Engineer: A tyrosine sits among charged neighbours on a helix of our target, a bacterial acylphosphatase: MVIRRRVVISGLVQGVAFRWYTRSKARELGLLGWVRNLANGRVEATFEGEEQNVYKMIEWCRRGPSHSRVEDLKIYEESPTGEFSDFEIRHTGGTLW

The starting antibody Fv is: VH: EVQLVESGGGLVQPGGSLRLSCAASGFNIFYYRIHWVRQAPGKGLEWVASILPLMDTTSYADSVKGRFTISADTSKNTAYLQMNSLRAEDTAVYYCAREPPPFTGTTAGYYIEYWGQGTLVTVSS VL: DIQMTQSPSSLSASVGDRVTITCRASQSISGNRLAWYQQKPGKAPKLLIYSASSLQSGVPSRFSGSRSGTDFTLTISSLQPEDFATYYCQQYLSPGILTFGQGTKVELK

This is the structural model for those sequences.
């Protein structure tokens, strides 16, 4: 079953390559969507794909990459749209890429 | 309604083995982290082990590594704790416990939402 | 080895008293990943507070939680007869790994 989840990740999550590792893991799991930094220091992502792989991705986000410290994770249910062809990093107006 | 029912406790001699069961209802254990937490008579709570079947991951307290094995049979919606090489200090009430839903809503996770009633394990000669 | 040190180990109090229980982490390894539980004799623990300060549904508002650095505090603003119990803090060290404080027994004075 294809599902879609949007997550907002708080903690020490910017400047630690979080977005790069998220894209790498999402592609490994065959997921589509995007990840971006937010101006408030959080990371936001959308994952669309097979239900169990979306769940595996969310569990990975709870740990995060080795230099991060994930303190909170909020999960929002969304309807899958089929709009994505890849998993990409999106801009927030920052300079991190 | 979410329920967790432990069974399999009893009296066993030191060095013996015992298998505890945690029968779950009202949810699918495949998607939830299940813990075993024990409490020796008159003592505090001690975390023992956990399993998240979706990720095929388990963790153990140092005091039980190599002697206890946590597992799940998702077709029976049941988690297990196999306890080998039992010692007197393993005497306790063993609780099965579940974390909140990990993949929906606003969740920080990181706590126990539901507890079973406990099953007593007594290790004595 | 990350330890949770809970204090005091026991206390005696009267109905109406303000009660404060502290849980200290040996190091700062998680954000607000701390919960408080109440346990009465012969019963399973019951969740009171999650995420350091969030009140579980159905728990009376006299219970509150707070954090200052590595110190976490459970406060009962006006102790009631049903609050005589043992209280445990619990930290989530990493996904799938928990640790509990040793408990604080609250007894009728």
């Amino acid at each position: 079953m294809v599902i879609r989840r949007r997550v907002v990740i708080s903690g020490l999550v910017q400047g630690v390559a979080f977005r790069w590792y998220t894209r790498s893991k999402a592609r490994e799991l065959g997921l589509l969507g995007w990840v971006r930094n937010l101006a408030n220091g959080r990371v936001e992502a959308t994952f669309e794909g097979e239900e169990q792989n979306v769940y595996k991705m969310i569990e990975w986000c709870r740990r995060g990459p080795s230099h991060s410290r994930v303190e909170d994770l909020k999960i929002y249910e969304e309807s899958p749209t089929g709009e994505f062809s890849d998993f990409e990093i999106r801009h927030t107006g920052g300079t991190l890429w | 309604e979410v329920q967790l029912v432990e069974s399999g406790g009893g009296l066993v001699q030191p060095g013996g083995s015992l298998r505890l069961s945690c029968a779950a209802s009202g949810f699918n254990i495949f998607y939830y982290r299940i813990h075993w937490v024990r409490q020796a008579p008159g003592k505090g709570l001690e975390w023992v082990a956990s399993i998240l079947p979706l990720m095929d991951t388990t963790s153990y307290a140092d005091s039980v590594k190599g002697r206890f094995t946590i597992s799940a049979d998702t077709s029976k919606n049941t988690a297990y704790l196999q306890m080998n090489s039992l010692r007197a200090e393993d005497t306790a009430v063993y609780y099965c416990a579940r974390e909140p839903p990990p993949f929906t809503g606003t969740t920080a996770g990181y706590y126990i939402e539901y507890w079973g009633q406990g099953t007593l394990v007594t290790v004595s000669s | 080895d990350i330890q949770m040190t809970q204090s005091p180990s026991s206390l005696s109090a009267s109905v109406g008293d303000r009660v404060t229980i502290t849980c200290r982490a040996s190091q700062s390894i998680s954000g607000n990943r701390l919960a408080w539980y109440q346990q009465k004799p012969g019963k399973a623990p019951k969740l009171l507070i999650y995420s350091a300060s969030s009140l579980q549904s159905g728990v009376p508002s006299r219970f509150s939680g707070s954090r200052s650095g590595t110190d976490f505090t459970l406060t009962i603003s006006s102790l009631q007869p049903e609050d005589f119990a043992t209280y445990y803090c619990q930290q989530y060290l990493s996904p799938g790994i928990l640790t509990f404080g040793q408990g604080t027994k609250v007894e009728l004075k």

Analyst: All structures and outcomes here come from a prediction model, and real binding may differ. Numbering is sequential along each chain. Binder residues carry HC or LC for heavy or light chain; the rest are the target's. Each step mutates the incumbent, the best design so far.

Engineer: HC Y31 rests on Y55, HC T107 grazes R62, and LC P95 lies against R63. Would you expect HC Y31A/T107G with LC P95E to help engagement?

Analyst: No, it should hinder it greatly. HC G107's backbone hydrogen-bonds to R62, but the other two barely reach their partners. Lost ring packing probably outweighs that bond.

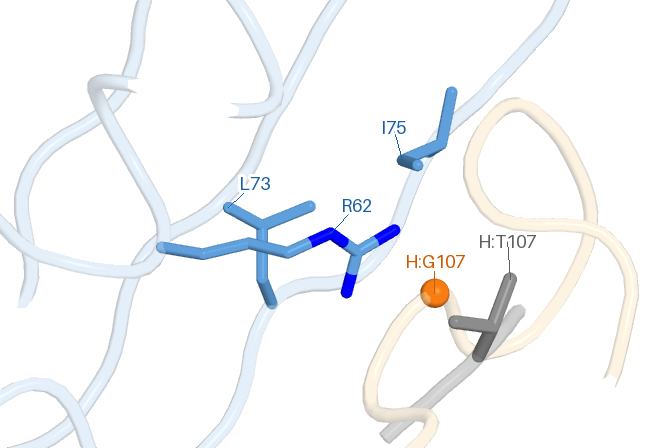
HC T107G near R62, L73 and I75, with the old side chain gray, the new orange and the target blue. Only one of the repeated predictions is pictured each time, with dashes for its possible hydrogen bonds; a bond that most other predictions lack is treated as absent in the text.

Engineer: HC F103 packs against Y55 and I58, HC G105 pairs backbones with I75, and HC T106 brushes K74. Is HC F103I/G105L/T106D stronger, weaker or unchanged?

Analyst: Much weaker, as predicted, with no reliable placement. Losing the aromatic ring while crowding the glycine position may unseat CDR-H3.

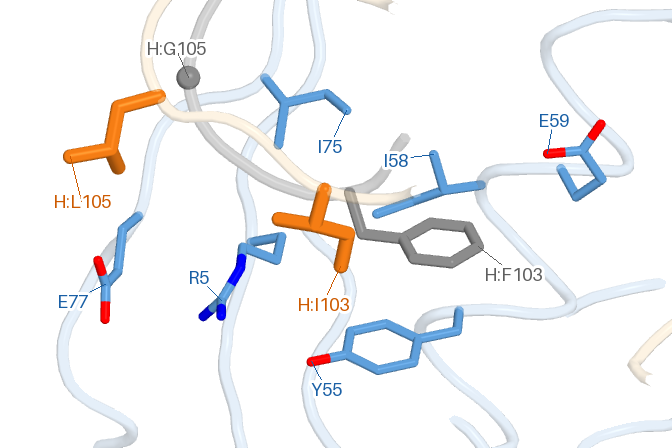
HC F103I/G105L near Y55, I58 and I75.

Engineer: Does HC G105F/G109E with LC P95A keep, gain or lose binding? The old residues meet I75, R62 (lightly) and R63, respectively.

Analyst: It is expected to lose binding. HC F105 finds Y76, but the backbone pairing goes and the other two make no lasting contact, apparently a poor trade.

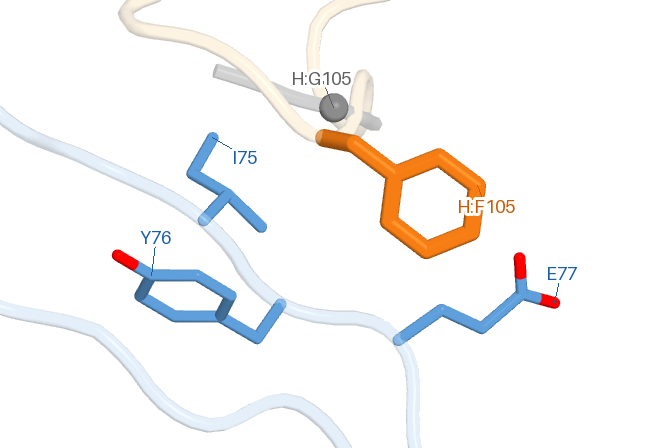
HC G105F near I75, Y76 and E77.

Engineer: HC L54 lies on Y55 and K56; LC I29 and LC G31 skim R69 and E71. True or false: HC L54R with LC I29F/G31V outperforms the incumbent.

Analyst: False, it is predicted to fall far short, and its position is uncertain. Arginine beside K56 could be repelled, though the bulkier CDR-L1 may contribute.

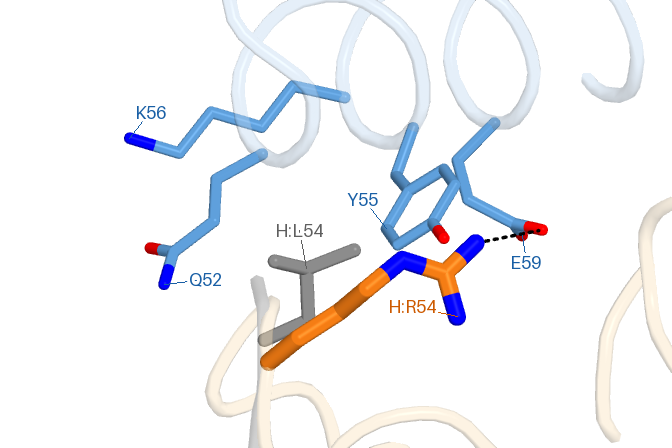
HC L54R near Y55, K56 and E59.

Engineer: What happens to binding with HC Y31R/T104S and LC G31D? The tyrosine covers Y55, the threonine grazes I75, and the glycine grazes E71.

Analyst: It likely goes down. HC R31 still packs on Y55, and CDR-L1 neighbours gain contacts with E71, but HC G105 releases I75. That lost pairing may be the cost.

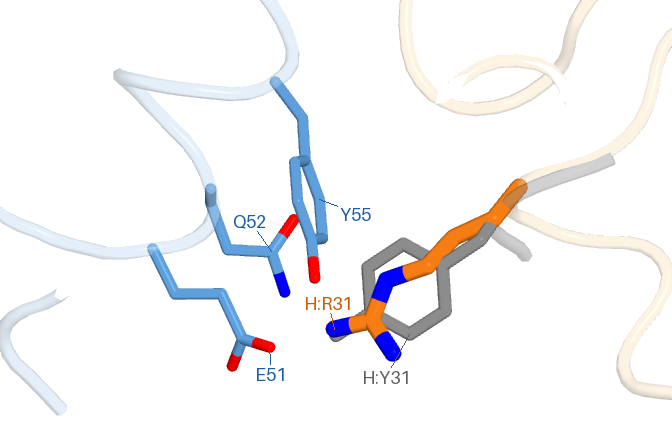
HC Y31R near E51, Q52 and Y55.

Engineer: HC T104 brushes R5, I75 and E77, while HC A108 and HC Y110 brush R62. Should HC T104W/A108R/Y110Q help?

Analyst: No, it should hinder engagement severely, and no dependable complex emerges. Tryptophan may not fit, and arginine adds positive charge near R62.

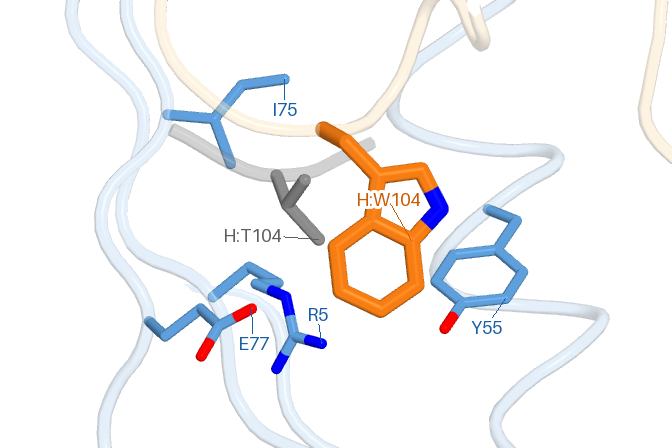
HC T104W near R5, I75 and E77.

Engineer: HC L52 leans on E59, and HC G105 bonds to I75. Sort HC L52V/G105I: stronger, weaker or no change.

Analyst: A weaker predicted binder. The shorter valine loses E59 and the isoleucine only skims I75. New LC contacts with E71 seemingly cannot compensate.

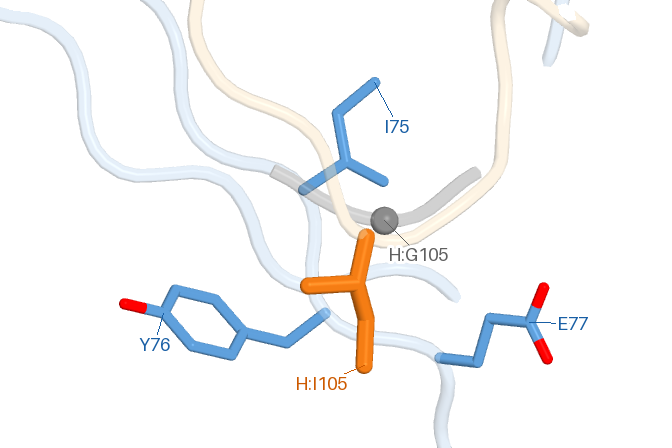
HC G105I near I75, Y76 and E77.

Engineer: HC P102's backbone bonds to R62, HC G105's to I75, and LC P95 packs against R63. Does HC P102F/G105T with LC P95N keep, gain or lose binding?

Analyst: It is predicted to gain, and becomes the incumbent. HC F102 covers I58, E59 and R62, HC T105 hydrogen-bonds to E77's backbone, and HC E99 forms a salt bridge with R62. LC N95 only grazes R63. The ring plausibly fills space along the helix, and threonine offers a hydroxyl that leucine, phenylalanine and isoleucine lack, but no mutation is isolated.

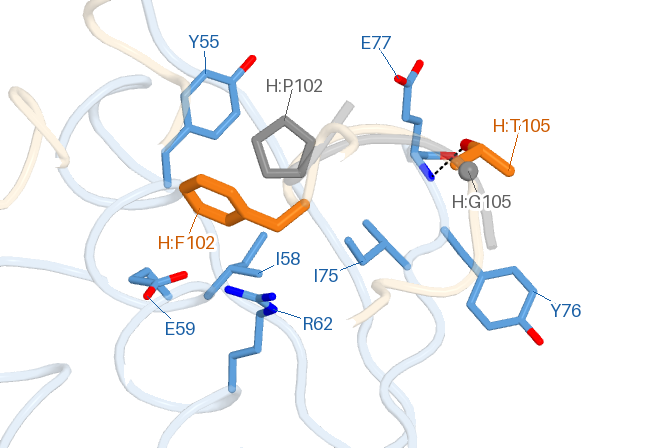
HC P102F/G105T near I58, E59, R62 and E77.

Engineer: HC R33 forms a salt bridge with E59 and sits near R62; LC I29 has no stable partner. True or false: HC R33Y with LC I29V beats the incumbent.

Analyst: True by prediction, so both carry forward. HC Y33 packs against and hydrogen-bonds to E59, while LC V29 stays unengaged. HC Y110 gains a bond to R62, though the HC E99 bridge goes. Tyrosine probably serves E59 without repelling R62.

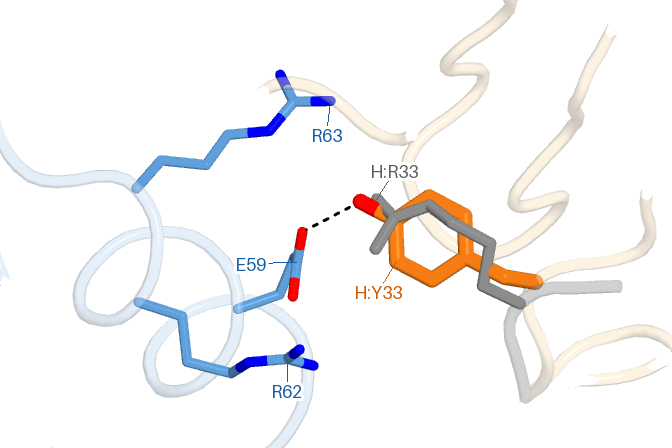
HC R33Y near E59, R62 and R63.

Engineer: HC Y110 now holds R62; HC T57 and LC Y92 touch nothing consistently. What happens with HC T57E/Y110S and LC Y92D?

Analyst: Binding likely goes up, and all three join the incumbent. HC E57 forms a salt bridge with R63, HC Y33 also bonds to R63, and HC T105 engages K74 and I75. HC S110 barely reaches R62, and LC D92 has no steady contact. Added negative charge may suit the two arginines.

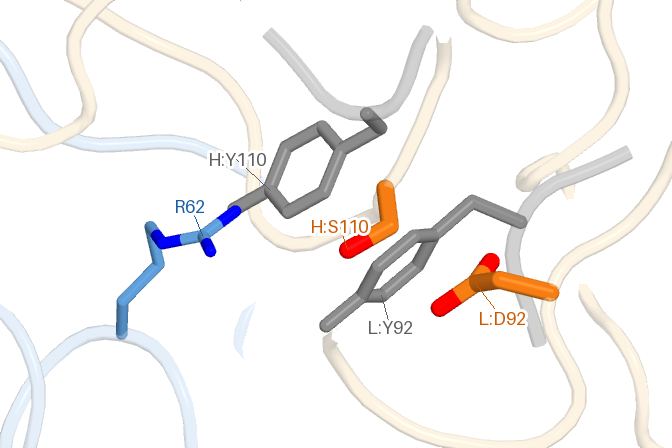
HC Y110S and LC Y92D near R62.

Engineer: LC N95 now hydrogen-bonds to E59 and packs against R63; HC I112 makes no regular contact. Would HC I112V with LC N95P help?

Analyst: No, it should hinder engagement. The restored proline packs against R62 and R63 but cannot donate a hydrogen bond. CDR-H3 also loses its hold on L73 through I75, and both losses may matter.

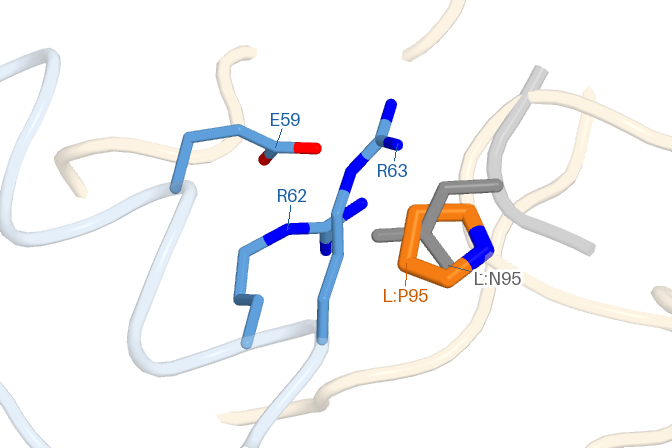
LC N95P near E59, R62 and R63.

Engineer: HC T106 pairs backbones with L73, and LC G96 has no settled contact. Is HC T106I with LC G96P stronger, weaker or unchanged?

Analyst: Far weaker in the model. HC I106 keeps the pairing and packs against R62, but HC T107 loses its bond to R62 and LC N95 its bond to E59. Proline may distort CDR-L3.

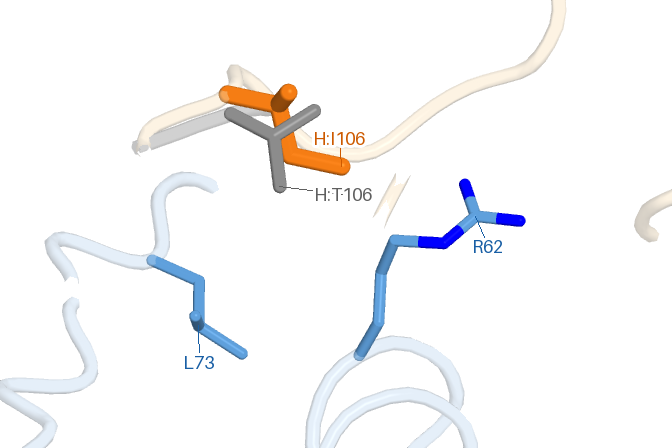
HC T106I near R62 and L73.

Engineer: HC F30 rests on Q52, HC T104 grazes I75, and HC G109's backbone bonds to R62. Does HC F30Y/T104S/G109I keep, gain or lose binding?

Analyst: It is expected to lose a great deal. HC Y30 adds a hydrogen bond to Q52 and HC I109 retains R62, yet CDR-H3's grip on L73 through I75 goes. Replacing glycine may strain the loop.

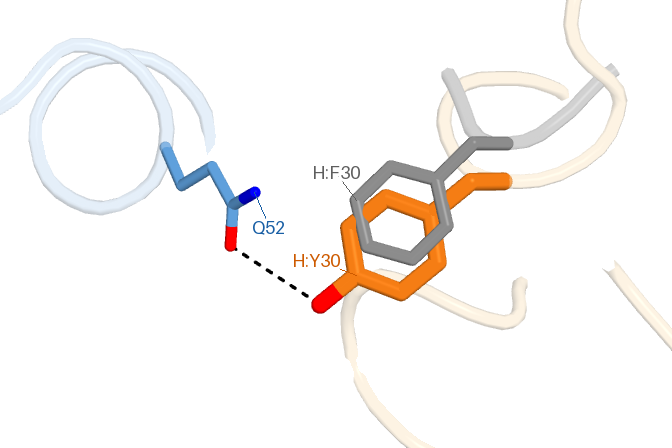
HC F30Y near Q52.

Engineer: HC M55 lies on K56, HC G109 bonds to R62, and LC N95 to E59. True or false: HC M55F/G109I with LC N95S outperforms the incumbent.

Analyst: False, it should underperform. HC F55 covers K56 and E59, and HC I109 keeps its bond, but LC S95 barely reaches the helix. Serine may be too short, and the glycine replacement is again suspect.

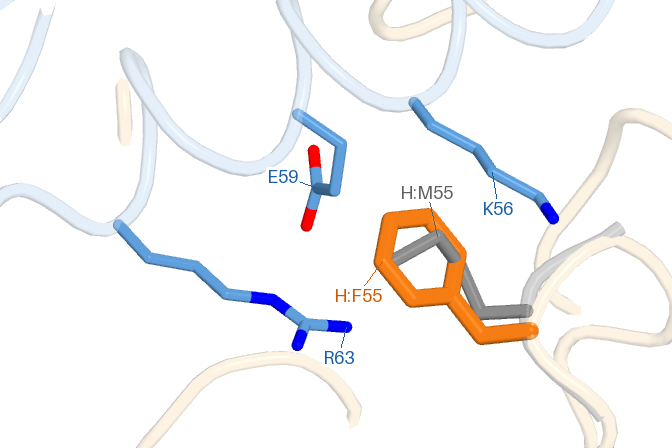
HC M55F near K56, E59 and R63.

Engineer: HC Y33 bonds to E59 and R63, HC T105 to I75, and HC T107 to R62. What happens with HC Y33P/T105N/T107N?

Analyst: Binding likely drops sharply, with no trustworthy arrangement. Proline removes the tyrosine's bonds and may bend CDR-H1, though the asparagines could share the blame.

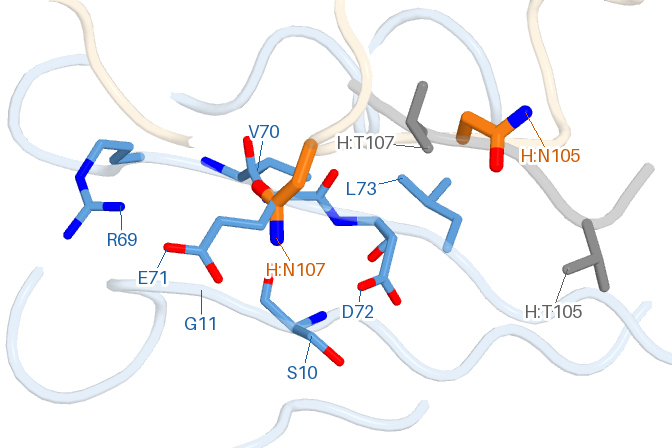
HC T105N/T107N, overlaid on the incumbent's pose, near V70 through L73.

Engineer: Which design is best overall?

Analyst: The one carrying HC R33Y/T57E/P102F/G105T/Y110S and LC I29V/Y92D/P95N. It is predicted to bind far better than the start, with a confidently modelled interface: VH: EVQLVESGGGLVQPGGSLRLSCAASGFNIFYYYIHWVRQAPGKGLEWVASILPLMDETSYADSVKGRFTISADTSKNTAYLQMNSLRAEDTAVYYCAREPPFFTTTTAGSYIEYWGQGTLVTVSS VL: DIQMTQSPSSLSASVGDRVTITCRASQSVSGNRLAWYQQKPGKAPKLLIYSASSLQSGVPSRFSGSRSGTDFTLTISSLQPEDFATYYCQQDLSNGILTFGQGTKVELK

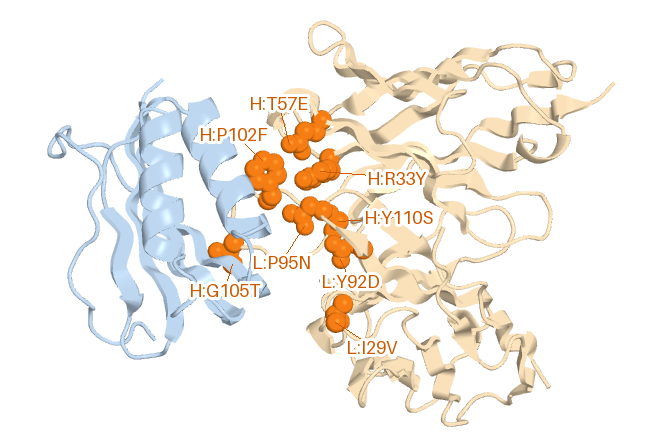
The final complex, target pale blue and binder pale orange, with changed side chains as orange spheres.

Engineer: What does this target want?

Analyst: The predictions favor aromatic and hydrophobic cover along Q52, Y55 and K56, supplied by HC F30, Y31, L54, M55, F102 and F103. Around E59 and R63 they favor hydrogen-bonding or acidic partners: HC Y33, HC E57 and LC N95. Along the strand, CDR-H3 holds the backbone of E71, L73 and I75 through HC A108, T106 and T105, while the backbones of HC T107 and G109 bind R62.

Since mutations come in groups, individual preferences remain inferences. The predictions discourage arginine near K56 or R62, stripping the rings from Y55, bulky hydrophobics at HC 105, replacing HC G109, and prolines at HC 33, LC 95 or LC 96.